Researcher: The target is the toxin RelG: MTSYRVEFTTAAAKEIRKLDAQIRRRILVGIAELEREPRPPGVRKLSGYDNAWRVRIGDYRVLYEVIDDQVLVTLVRVAHRRDVYEI

The starting nanobody, numbered sequentially along its chain, is: EVQLVESGGGVVQPGRSLRLSCAASGFLLDDFSMHWVRQAPGKGLEWIGNIDEDGDTYYNPSLKSLVTISRDDSTNTLYLQMNSLRAEDTAIYYCARPDLYRPKLAYWGKGTLVTVSS

Folding the sequences together gives this model.
């Protein structure tokens, strides 16, 4: 059984810190599950990228990259489905 | 390579309707939130709305009753339906896709011009 290391980009870490505590805990539990299964049932591979993936946790989307050679998951975004985007 | 190509613009009379298209390549539309943005002459960019990965749509409140966003996943094409067009709707219309890494619209088409004129 392979256990992946999980890292956070600065952006993802900031997004997680801004979450309400109850939601943040739920998100972090879901992220921890990626350590044992980085491609869980219901995951979406993002087209146009080599190893970018998305999982849903409630109304949130967790975007991450999987680097199998390094046994590494890198969280790149934690976004609400209704988040505003800079233009 | 990510590409977005808008089409369907032109000159249209006030009160008429127009449907714009955005052909996407290099990625699947339902993998990302897809957005329409416009820029009237001499003005800043105005967000029109988006369709998210699940197909749910969200609109700028000032435009909500006038526009409808949809997509056709089989042709990888995004649409903007505009009704009851007014002179102030004259603008360049862009479709845009978010960056993976930042909450920013990073990939843009060249735009399609809509001119609403008598």
């Amino acid at each position: 059984m392979t256990s992946y290391r999980v890292e956070f980009t600065t952006a993802a870490a900031k997004e997680i810190r801004k979450l309400d505590a109850q939601i943040r805990r739920r998100i972090l539990v879901g992220i921890a599950e990626l350590e044992r299964e980085p491609r869980p049932p219901g995951v979406r591979k993002l087209s146009g990228y080599d190893n970018a993936w998305r999982v849903r946790i409630g109304d949130y989307r967790v975007l991450y990259e999987v680097i199998d050679d390094q046994v590494l998951v890198t969280l790149v975004r934690v976004a609400h489905r209704r988040d505003v985007y800079e233009i | 390579e990510v590409q977005l190509v808008e089409s369907g613009g032109g000159v249209v009379q006030p009160g008429r309707s127009l449907r714009l298209s955005c052909a996407a390549s290099g990625f699947l539309l339902d993998d990302f939130s897809m957005h329409w943005v416009r820029q009237a002459p001499g003005k800043g960019l105005e967000w029109i709305g988006n369709i998210d990965e699940d197909g749910d749509t969200y609109y700028n409140p000032s435009l909500k009753s006038l526009v409808t966003i949809s997509r056709d996943d089989s042709t990888n094409t995004l649409y903007l339906q505009m009704n009851s067009l007014r002179a102030e709707d004259t603008a360049i219309y862009y479709c845009a896709r978010p960056d993976l890494y930042r909450p920013k619209l990073a990939y843009w088409g060249k735009g399609t011009l809509v001119t609403v004129s008598s």

Modeller: All structures and effects on binding described here are computed predictions, not laboratory measurements.

Researcher: The first mutant is F27Y/E53W/P103D. Binder Phe27 grazes target Ser47, Glu53 forms salt bridges with target Arg54 and Arg61, and Pro103 rests on target Arg77 while pairing backbones with Glu86. What happens?

Modeller: Predicted affinity is far lower. Trp53 lies against target Arg61 and Ala79 without the salt bridges. Asp103 pairs with target Arg77 but sits near the acidic Glu15 and Asp83. Lost attraction and new repulsion may both contribute.

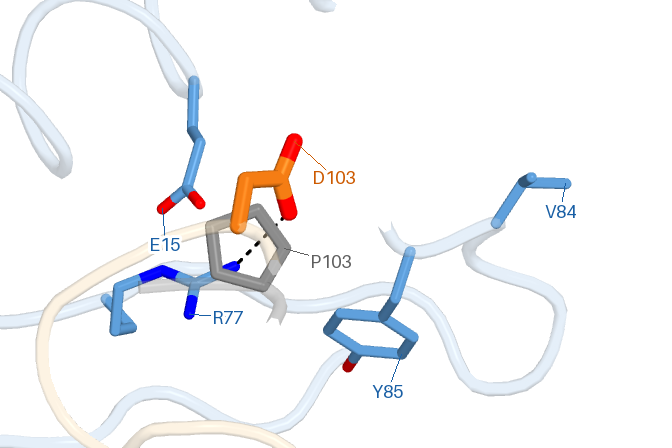
P103D beside target Glu15, Arg77, Val84 and Tyr85, with the old side chain gray, the new one orange and target residues blue. Dashes in these pictures mark polar contacts in a single prediction; the discussion ignores those that don't recur across predictions.

Researcher: What about S33D? Ser33, in the binder's CDR1 loop, only brushes target Tyr85.

Modeller: Modelled affinity is lower. Asp33 gains a salt bridge to target Arg61 and a hydrogen bond to Tyr85, while binder Val37 leaves target Ile87. These contacts do not clearly explain the drop.

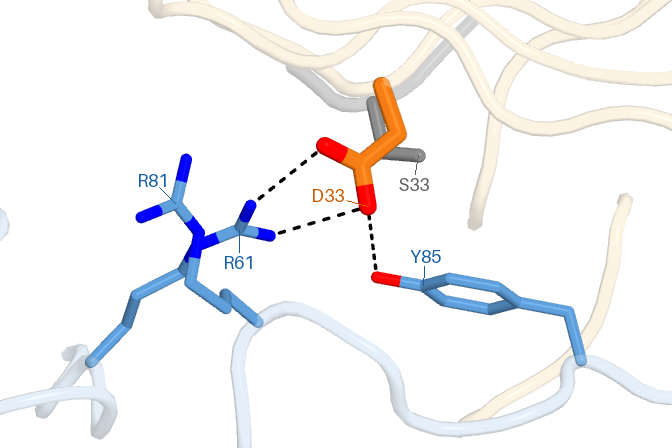
S33D with target Arg61, Arg81 and Tyr85.

Researcher: And F32Y/Y107F? Binder Phe32 lies against target Tyr49, which binder Tyr107 hardly reaches.

Modeller: Predicted affinity is higher, and both mutations are carried forward. Tyr32 keeps the ring contact and adds a hydrogen bond to the backbone of target Ser47, while Phe107 stays peripheral. The new bond plausibly helps, though the mutations are not separated here.

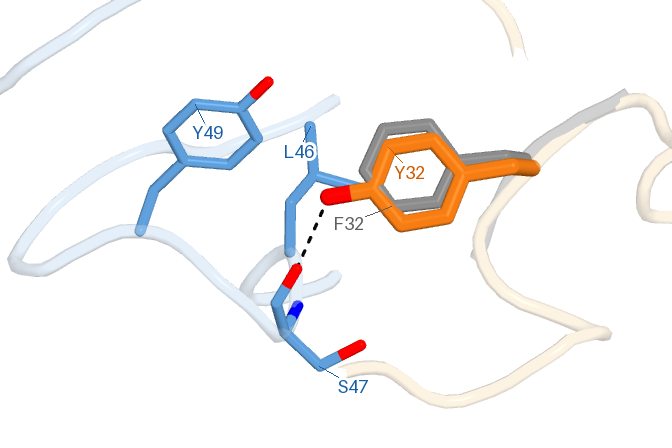
F32Y with target Leu46, Ser47 and Tyr49.

Researcher: Binder Tyr58, in CDR2, leans on target Arg82. What does Y58E do?

Modeller: Predicted affinity is about level with the best design so far, so Tyr58 stays. Glu58 scarcely meets target Arg82, suggesting that the ring's packing contributes little.

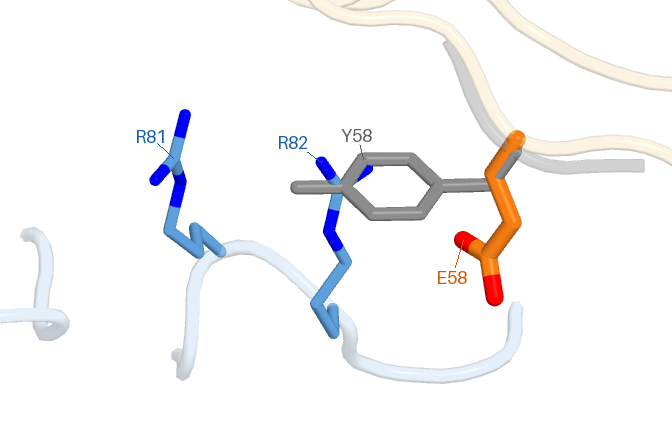
Y58E near target Arg81 and Arg82.

Researcher: Y101L/A106V/F107Y changes CDR3. Tyr101 hydrogen-bonds to target Glu65 and contacts Val76, Ala106 has no lasting contact, and Phe107 skims target Tyr49. How does it fare?

Modeller: Computed affinity is much lower. Leu101 only grazes target Val76 and Arg77, and binder Arg102 loses its backbone bond to that arginine. Neither Val106 nor Tyr107 engages the target. Losing tyrosine's reach and hydroxyl at 101 is a likely contributor.

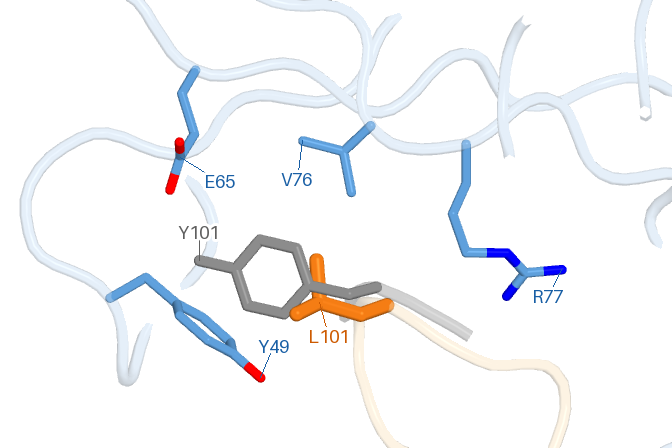
Y101L with target Tyr49, Glu65, Val76 and Arg77.

Researcher: What of L28N/D31Y in CDR1? Both original residues hydrogen-bond to target Ser47, and Asp31 also forms a salt bridge with target Arg44.

Modeller: This mutant has far lower predicted affinity. Tyr31 rests on target Arg44 and Leu46, but the salt bridge is gone, as are both positions' bonds to Ser47. Packing probably cannot replace that polar network.

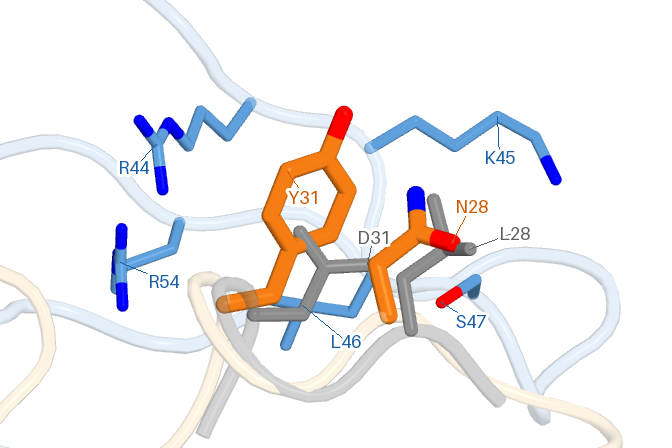
L28N/D31Y with target Arg44, Leu46, Ser47 and Arg54.

Researcher: In the best design so far, binder Glu53 simply lies against target Arg54. What follows from E53D?

Modeller: Predicted affinity is higher, and Asp53 is kept. It forms salt bridges with target Arg54, Arg56 and Arg61. The charge is unchanged, so the side chain, one methylene shorter, probably places its carboxylate better among these arginines.

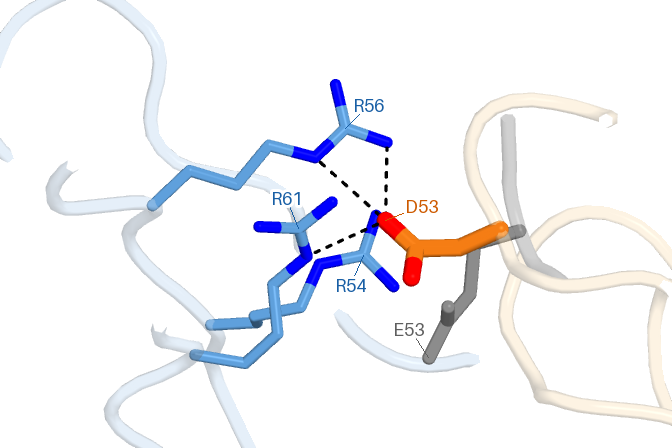
E53D with target Arg54, Arg56 and Arg61.

Researcher: How about Y32H/H35V/Y58W? Binder Tyr32 contacts target Ser47 and Tyr49, His35 sits against target Tyr85, and Tyr58 hydrogen-bonds to target Arg81 while touching Arg82.

Modeller: Affinity is predicted to be much lower. Yet His32 and Val35 keep their predecessors' contacts, and Trp58 lies along both target arginines, losing just the hydrogen bond. The contacts leave so large a fall unexplained.

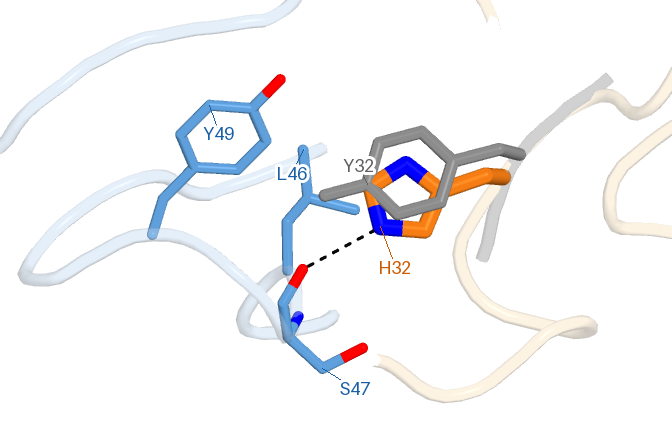
Y32H beside target Leu46, Ser47 and Tyr49.

Researcher: And Y32F/R102S/K104R? Binder Tyr32 bonds to target Ser47, the Arg102 backbone bonds to target Arg77, and Lys104 rests on target Glu86.

Modeller: Modelled affinity comes out lower. Phe32 lacks the hydroxyl for its bond, Ser102 preserves the backbone bond, and Arg104 makes only faint contact. Binder Leu100 also leaves target Ala52 and Val76. Several small losses may add up.

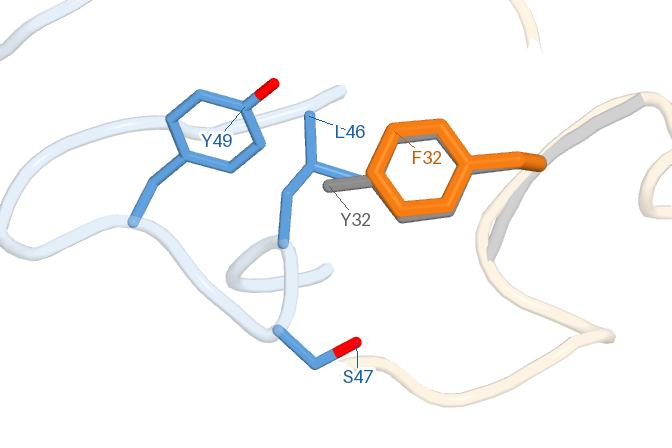
Y32F with target Leu46, Ser47 and Tyr49.

Researcher: Y32F/P103K changes that same tyrosine and binder Pro103, which sits against target Arg77. What is the result?

Modeller: Predicted affinity is lower. Lys103 forms a salt bridge with target Asp83 and keeps the backbone pairing with Glu86. Phe32 loses the bond to target Serine 47's backbone, and binder Leu100 again sheds packing, which may outweigh the new bridge.

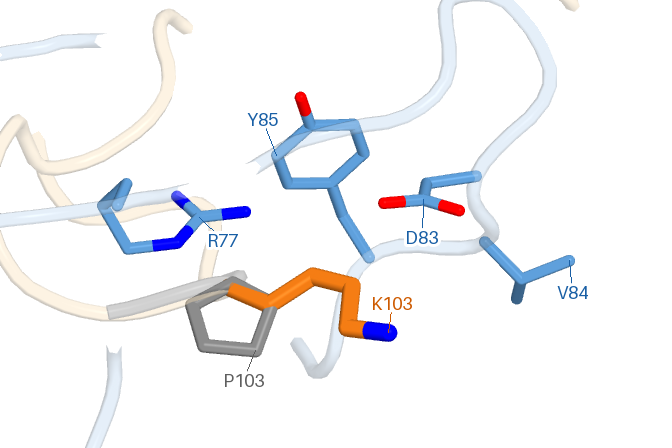
P103K with target Arg77, Asp83, Val84 and Tyr85.

Researcher: What does Y32Q/D54Q/Y101Q give? Binder Tyr32 contacts target Ser47 and Tyr49, Asp54 pairs with target Arg56, Arg61 and Arg81, and Tyr101 bonds to target Glu65.

Modeller: It gives far lower computed affinity. Gln32 loses both partners, Gln54 trades salt bridges for hydrogen bonds, and Gln101 touches only target Val76. Removing a charge and two rings together probably weakens several parts of the interface.

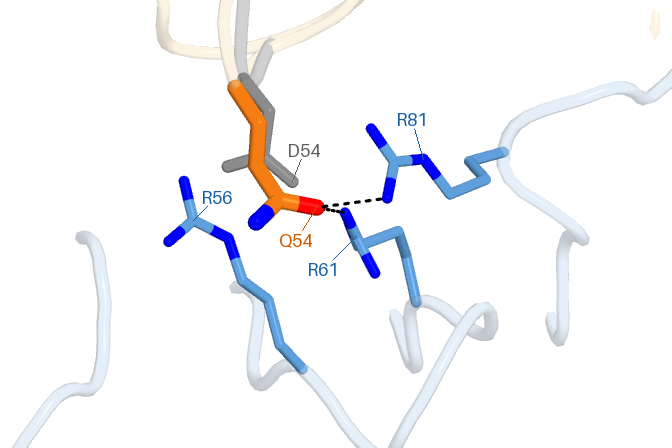
D54Q with target Arg56, Arg61 and Arg81.

Researcher: What about P103K alone, replacing the proline beside target Arg77?

Modeller: Predicted affinity is essentially unchanged, so the mutation is not kept. Lys103 again reaches target Asp83, apparently an even trade for proline's packing. That points to Y32F as the cost in Y32F/P103K.

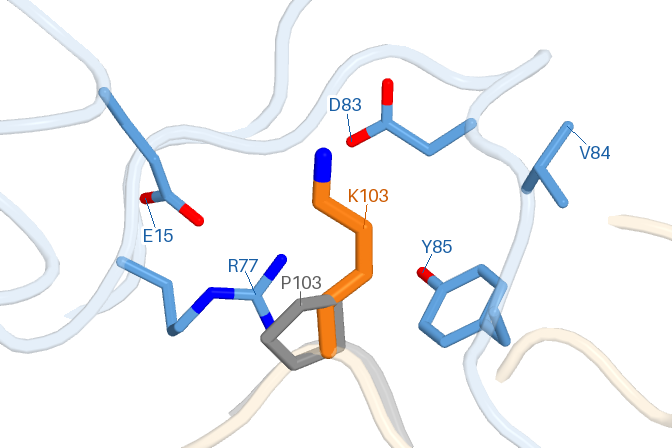
P103K among target Glu15, Arg77, Asp83, Val84 and Tyr85.

Researcher: Binder Leu100 nestles against target Tyr49, Ala52, Leu63 and Val76. How does L100Y do?

Modeller: The modelled affinity is lower. Tyr100 keeps those partners and adds hydrogen bonds to the target backbone at Trp53 and Tyr64. However, binder Asp53, Tyr58 and Tyr101 all lose some contact, so fitting the larger ring here may unsettle the rest.

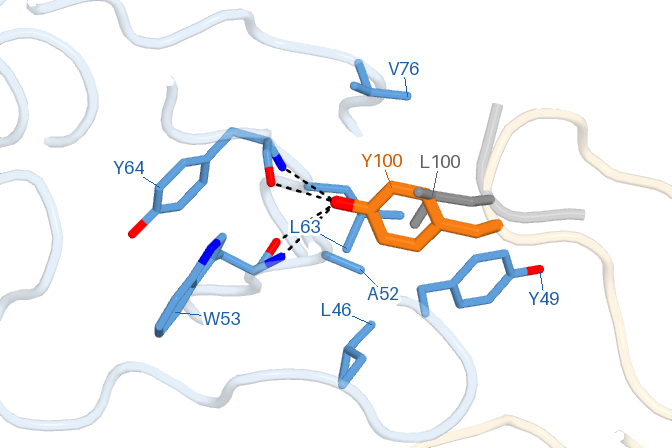
L100Y with target Tyr49, Ala52, Trp53, Leu63, Tyr64 and Val76.

Researcher: And L105F? Binder Leu105 lies on target Tyr85 and pairs backbones with Glu86.

Modeller: Predicted affinity is far lower. Phe105 contacts target Tyr85 and Ile87, but the backbone hydrogen bond disappears. The bulkier ring probably pushes CDR3 out of alignment with the target's C-terminal tail.

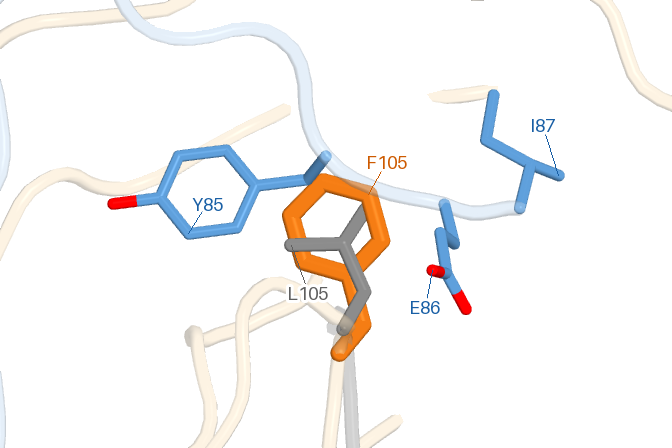
L105F with target Tyr85, Glu86 and Ile87.

Researcher: What happens with S33W/D52W/R97K? Binder Ser33 brushes target Tyr85, Asp52 forms a salt bridge with target Arg81, and Arg97 hydrogen-bonds to target Tyr49.

Modeller: Expected affinity is much lower. The binder's placement is too uncertain to describe new contacts. Crowding by two tryptophans and the loss of an acid are possible causes.

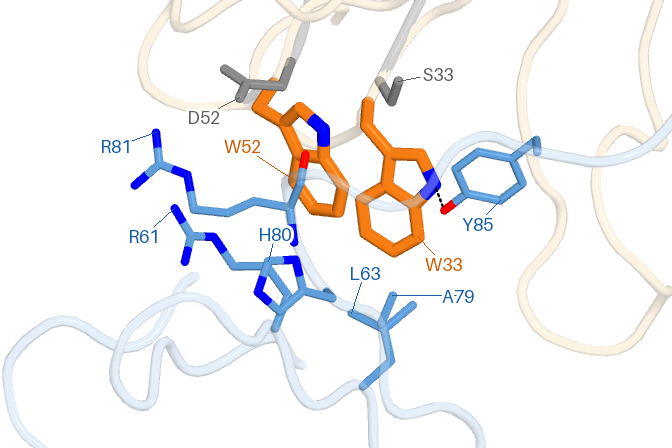
S33W/D52W with target Arg61, Leu63, Ala79, His80, Arg81 and Tyr85.

Researcher: How does Y32F/Y58K/K104R compare? Binder Tyr32 bonds to target Ser47, Tyr58 contacts target Arg81 and Arg82, and Lys104 touches target Glu86.

Modeller: Its predicted affinity is lower than that of the best design so far. Lys58 bonds to the backbone of target Arg82, and Arg104 still meets target Glu86. The missing hydroxyl at binder position 32 may contribute, though it is not isolated.

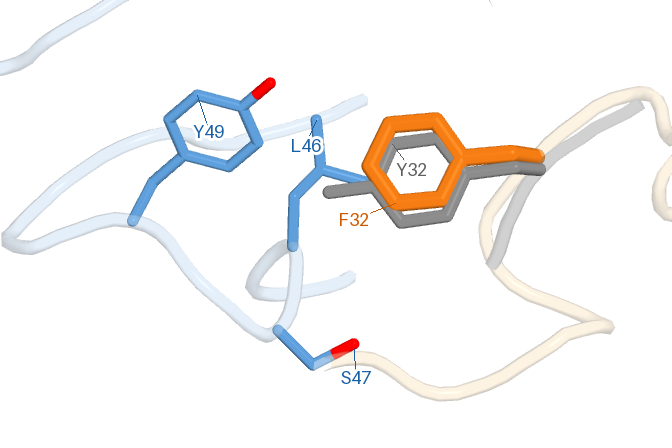
Y32F near target Leu46, Ser47 and Tyr49.

Researcher: And Y58R alone, at that tyrosine beside target Arg81 and Arg82?

Modeller: Computed affinity is about the same, and Tyr58 remains. Arg58 hydrogen-bonds to the target backbone at Arg82 and Asp83, but brings its positive charge near Arg82. The effects may cancel, or the position may simply matter little, as Y58E suggests.

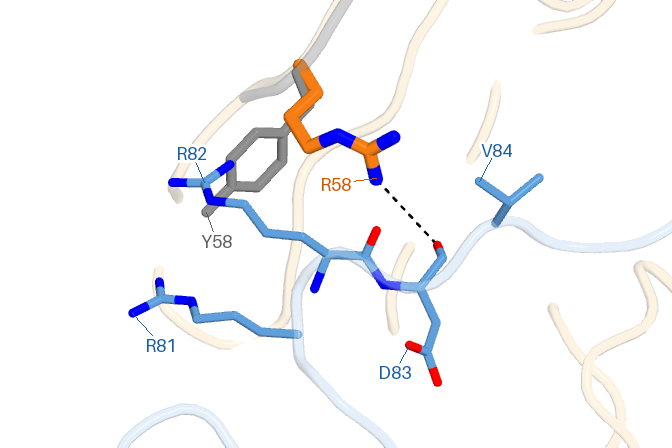
Y58R with target Arg81, Arg82, Asp83 and Val84.

Researcher: What about Y32F/L100Y/P103K? Binder Tyr32 bonds to target Ser47, Leu100 occupies the patch around target Leu63, and Pro103 rests on target Arg77.

Modeller: Predicted affinity is higher, and all three mutations are carried forward. Tyr100 now lies against target Tyr85, its backbone bonding to Tyr49 and Arg77, while binder Tyr101 takes up packing against target Tyr49 and Leu63. Lys103 pairs with target Asp83, and Phe32 touches target Ser47 and Tyr49. L100Y and Y32F/P103K each lower predicted affinity separately, so the gain probably reflects a CDR3 rearrangement that depends on combining them.

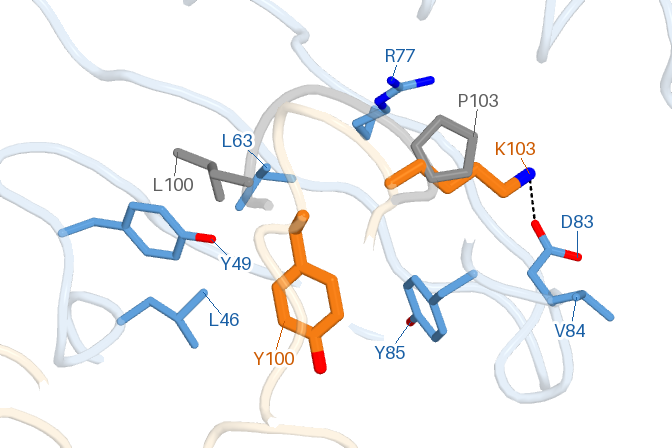
L100Y/P103K with target Tyr49, Leu63, Arg77, Asp83 and Tyr85.

Researcher: And D54W/K104Y? Binder Asp54 forms salt bridges with target Arg56, Arg61 and Arg81, and Lys104 leans on target Glu86.

Modeller: Modelled affinity is lower. Trp54 spreads over those arginines and target Asp59 and Tyr60 but cannot form salt bridges, and binder Asp53 loses its bridge to target Arg56. Tyr104 retains the lysine's contact. Charge likely matters more here than contact area.

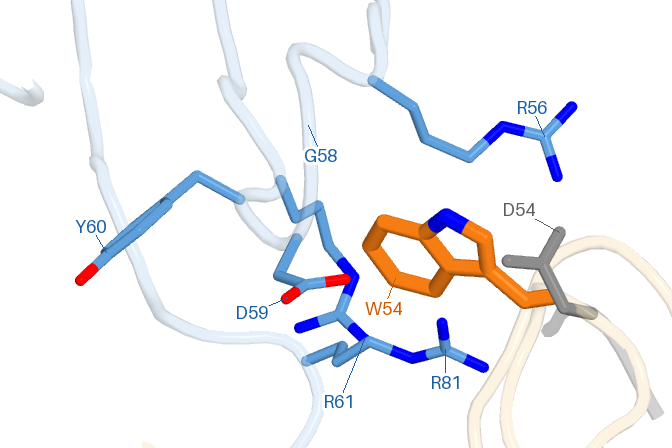
D54W with target Arg56, Asp59, Tyr60, Arg61 and Arg81.

Researcher: Which design is best overall?

Modeller: The one carrying E53D/L100Y/P103K/Y107F, with position 32 back to phenylalanine. Its modelled interface is confident, and its predicted affinity is far higher than the starting design's. Its sequence is: EVQLVESGGGVVQPGRSLRLSCAASGFLLDDFSMHWVRQAPGKGLEWIGNIDDDGDTYYNPSLKSLVTISRDDSTNTLYLQMNSLRAEDTAIYYCARPDYYRKKLAFWGKGTLVTVSS

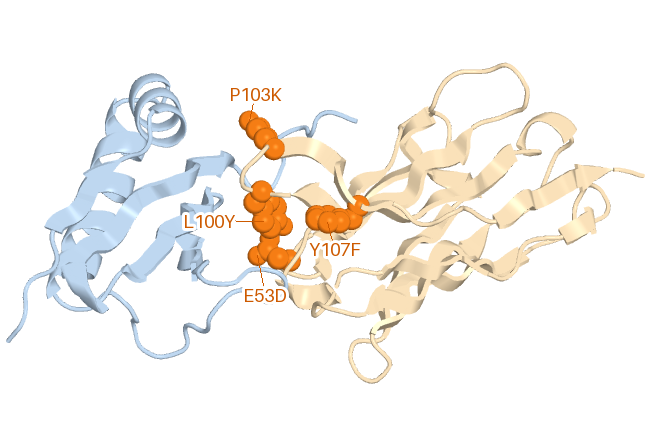
The final complex, with the target pale blue, the binder pale orange and side chains that differ from the start as orange spheres.

Researcher: What does this target want from a binder?

Modeller: The predictions favor an acidic CDR2, with aspartates at 52, 53, 54 and 56 facing target Arg54, Arg56, Arg61 and Arg81. At 53, aspartate outperforms glutamate. In CDR1, they favor Asp30 and Asp31 beside target Arg44, hydrogen bonds from Leu28 and Asp31 to target Ser47, and phenylalanine or tyrosine at 32 against target Tyr49, the choice apparently depending on CDR3.

In CDR3, they favor Tyr101 reaching target Glu65 and the hydrophobic surface nearby, Tyr100 in company with Lys103 and Phe32, and Leu105 preserving the backbone pairing with target Glu86. Binder position 58 tolerates either charge.

The predictions argue against replacing the paired acids with neutral or bulky residues, putting phenylalanine at 105, or adding an acid at 33 just because arginines are close. Extra contacts alone do not ensure higher predicted affinity, so each mutation needs judging alongside its neighbors.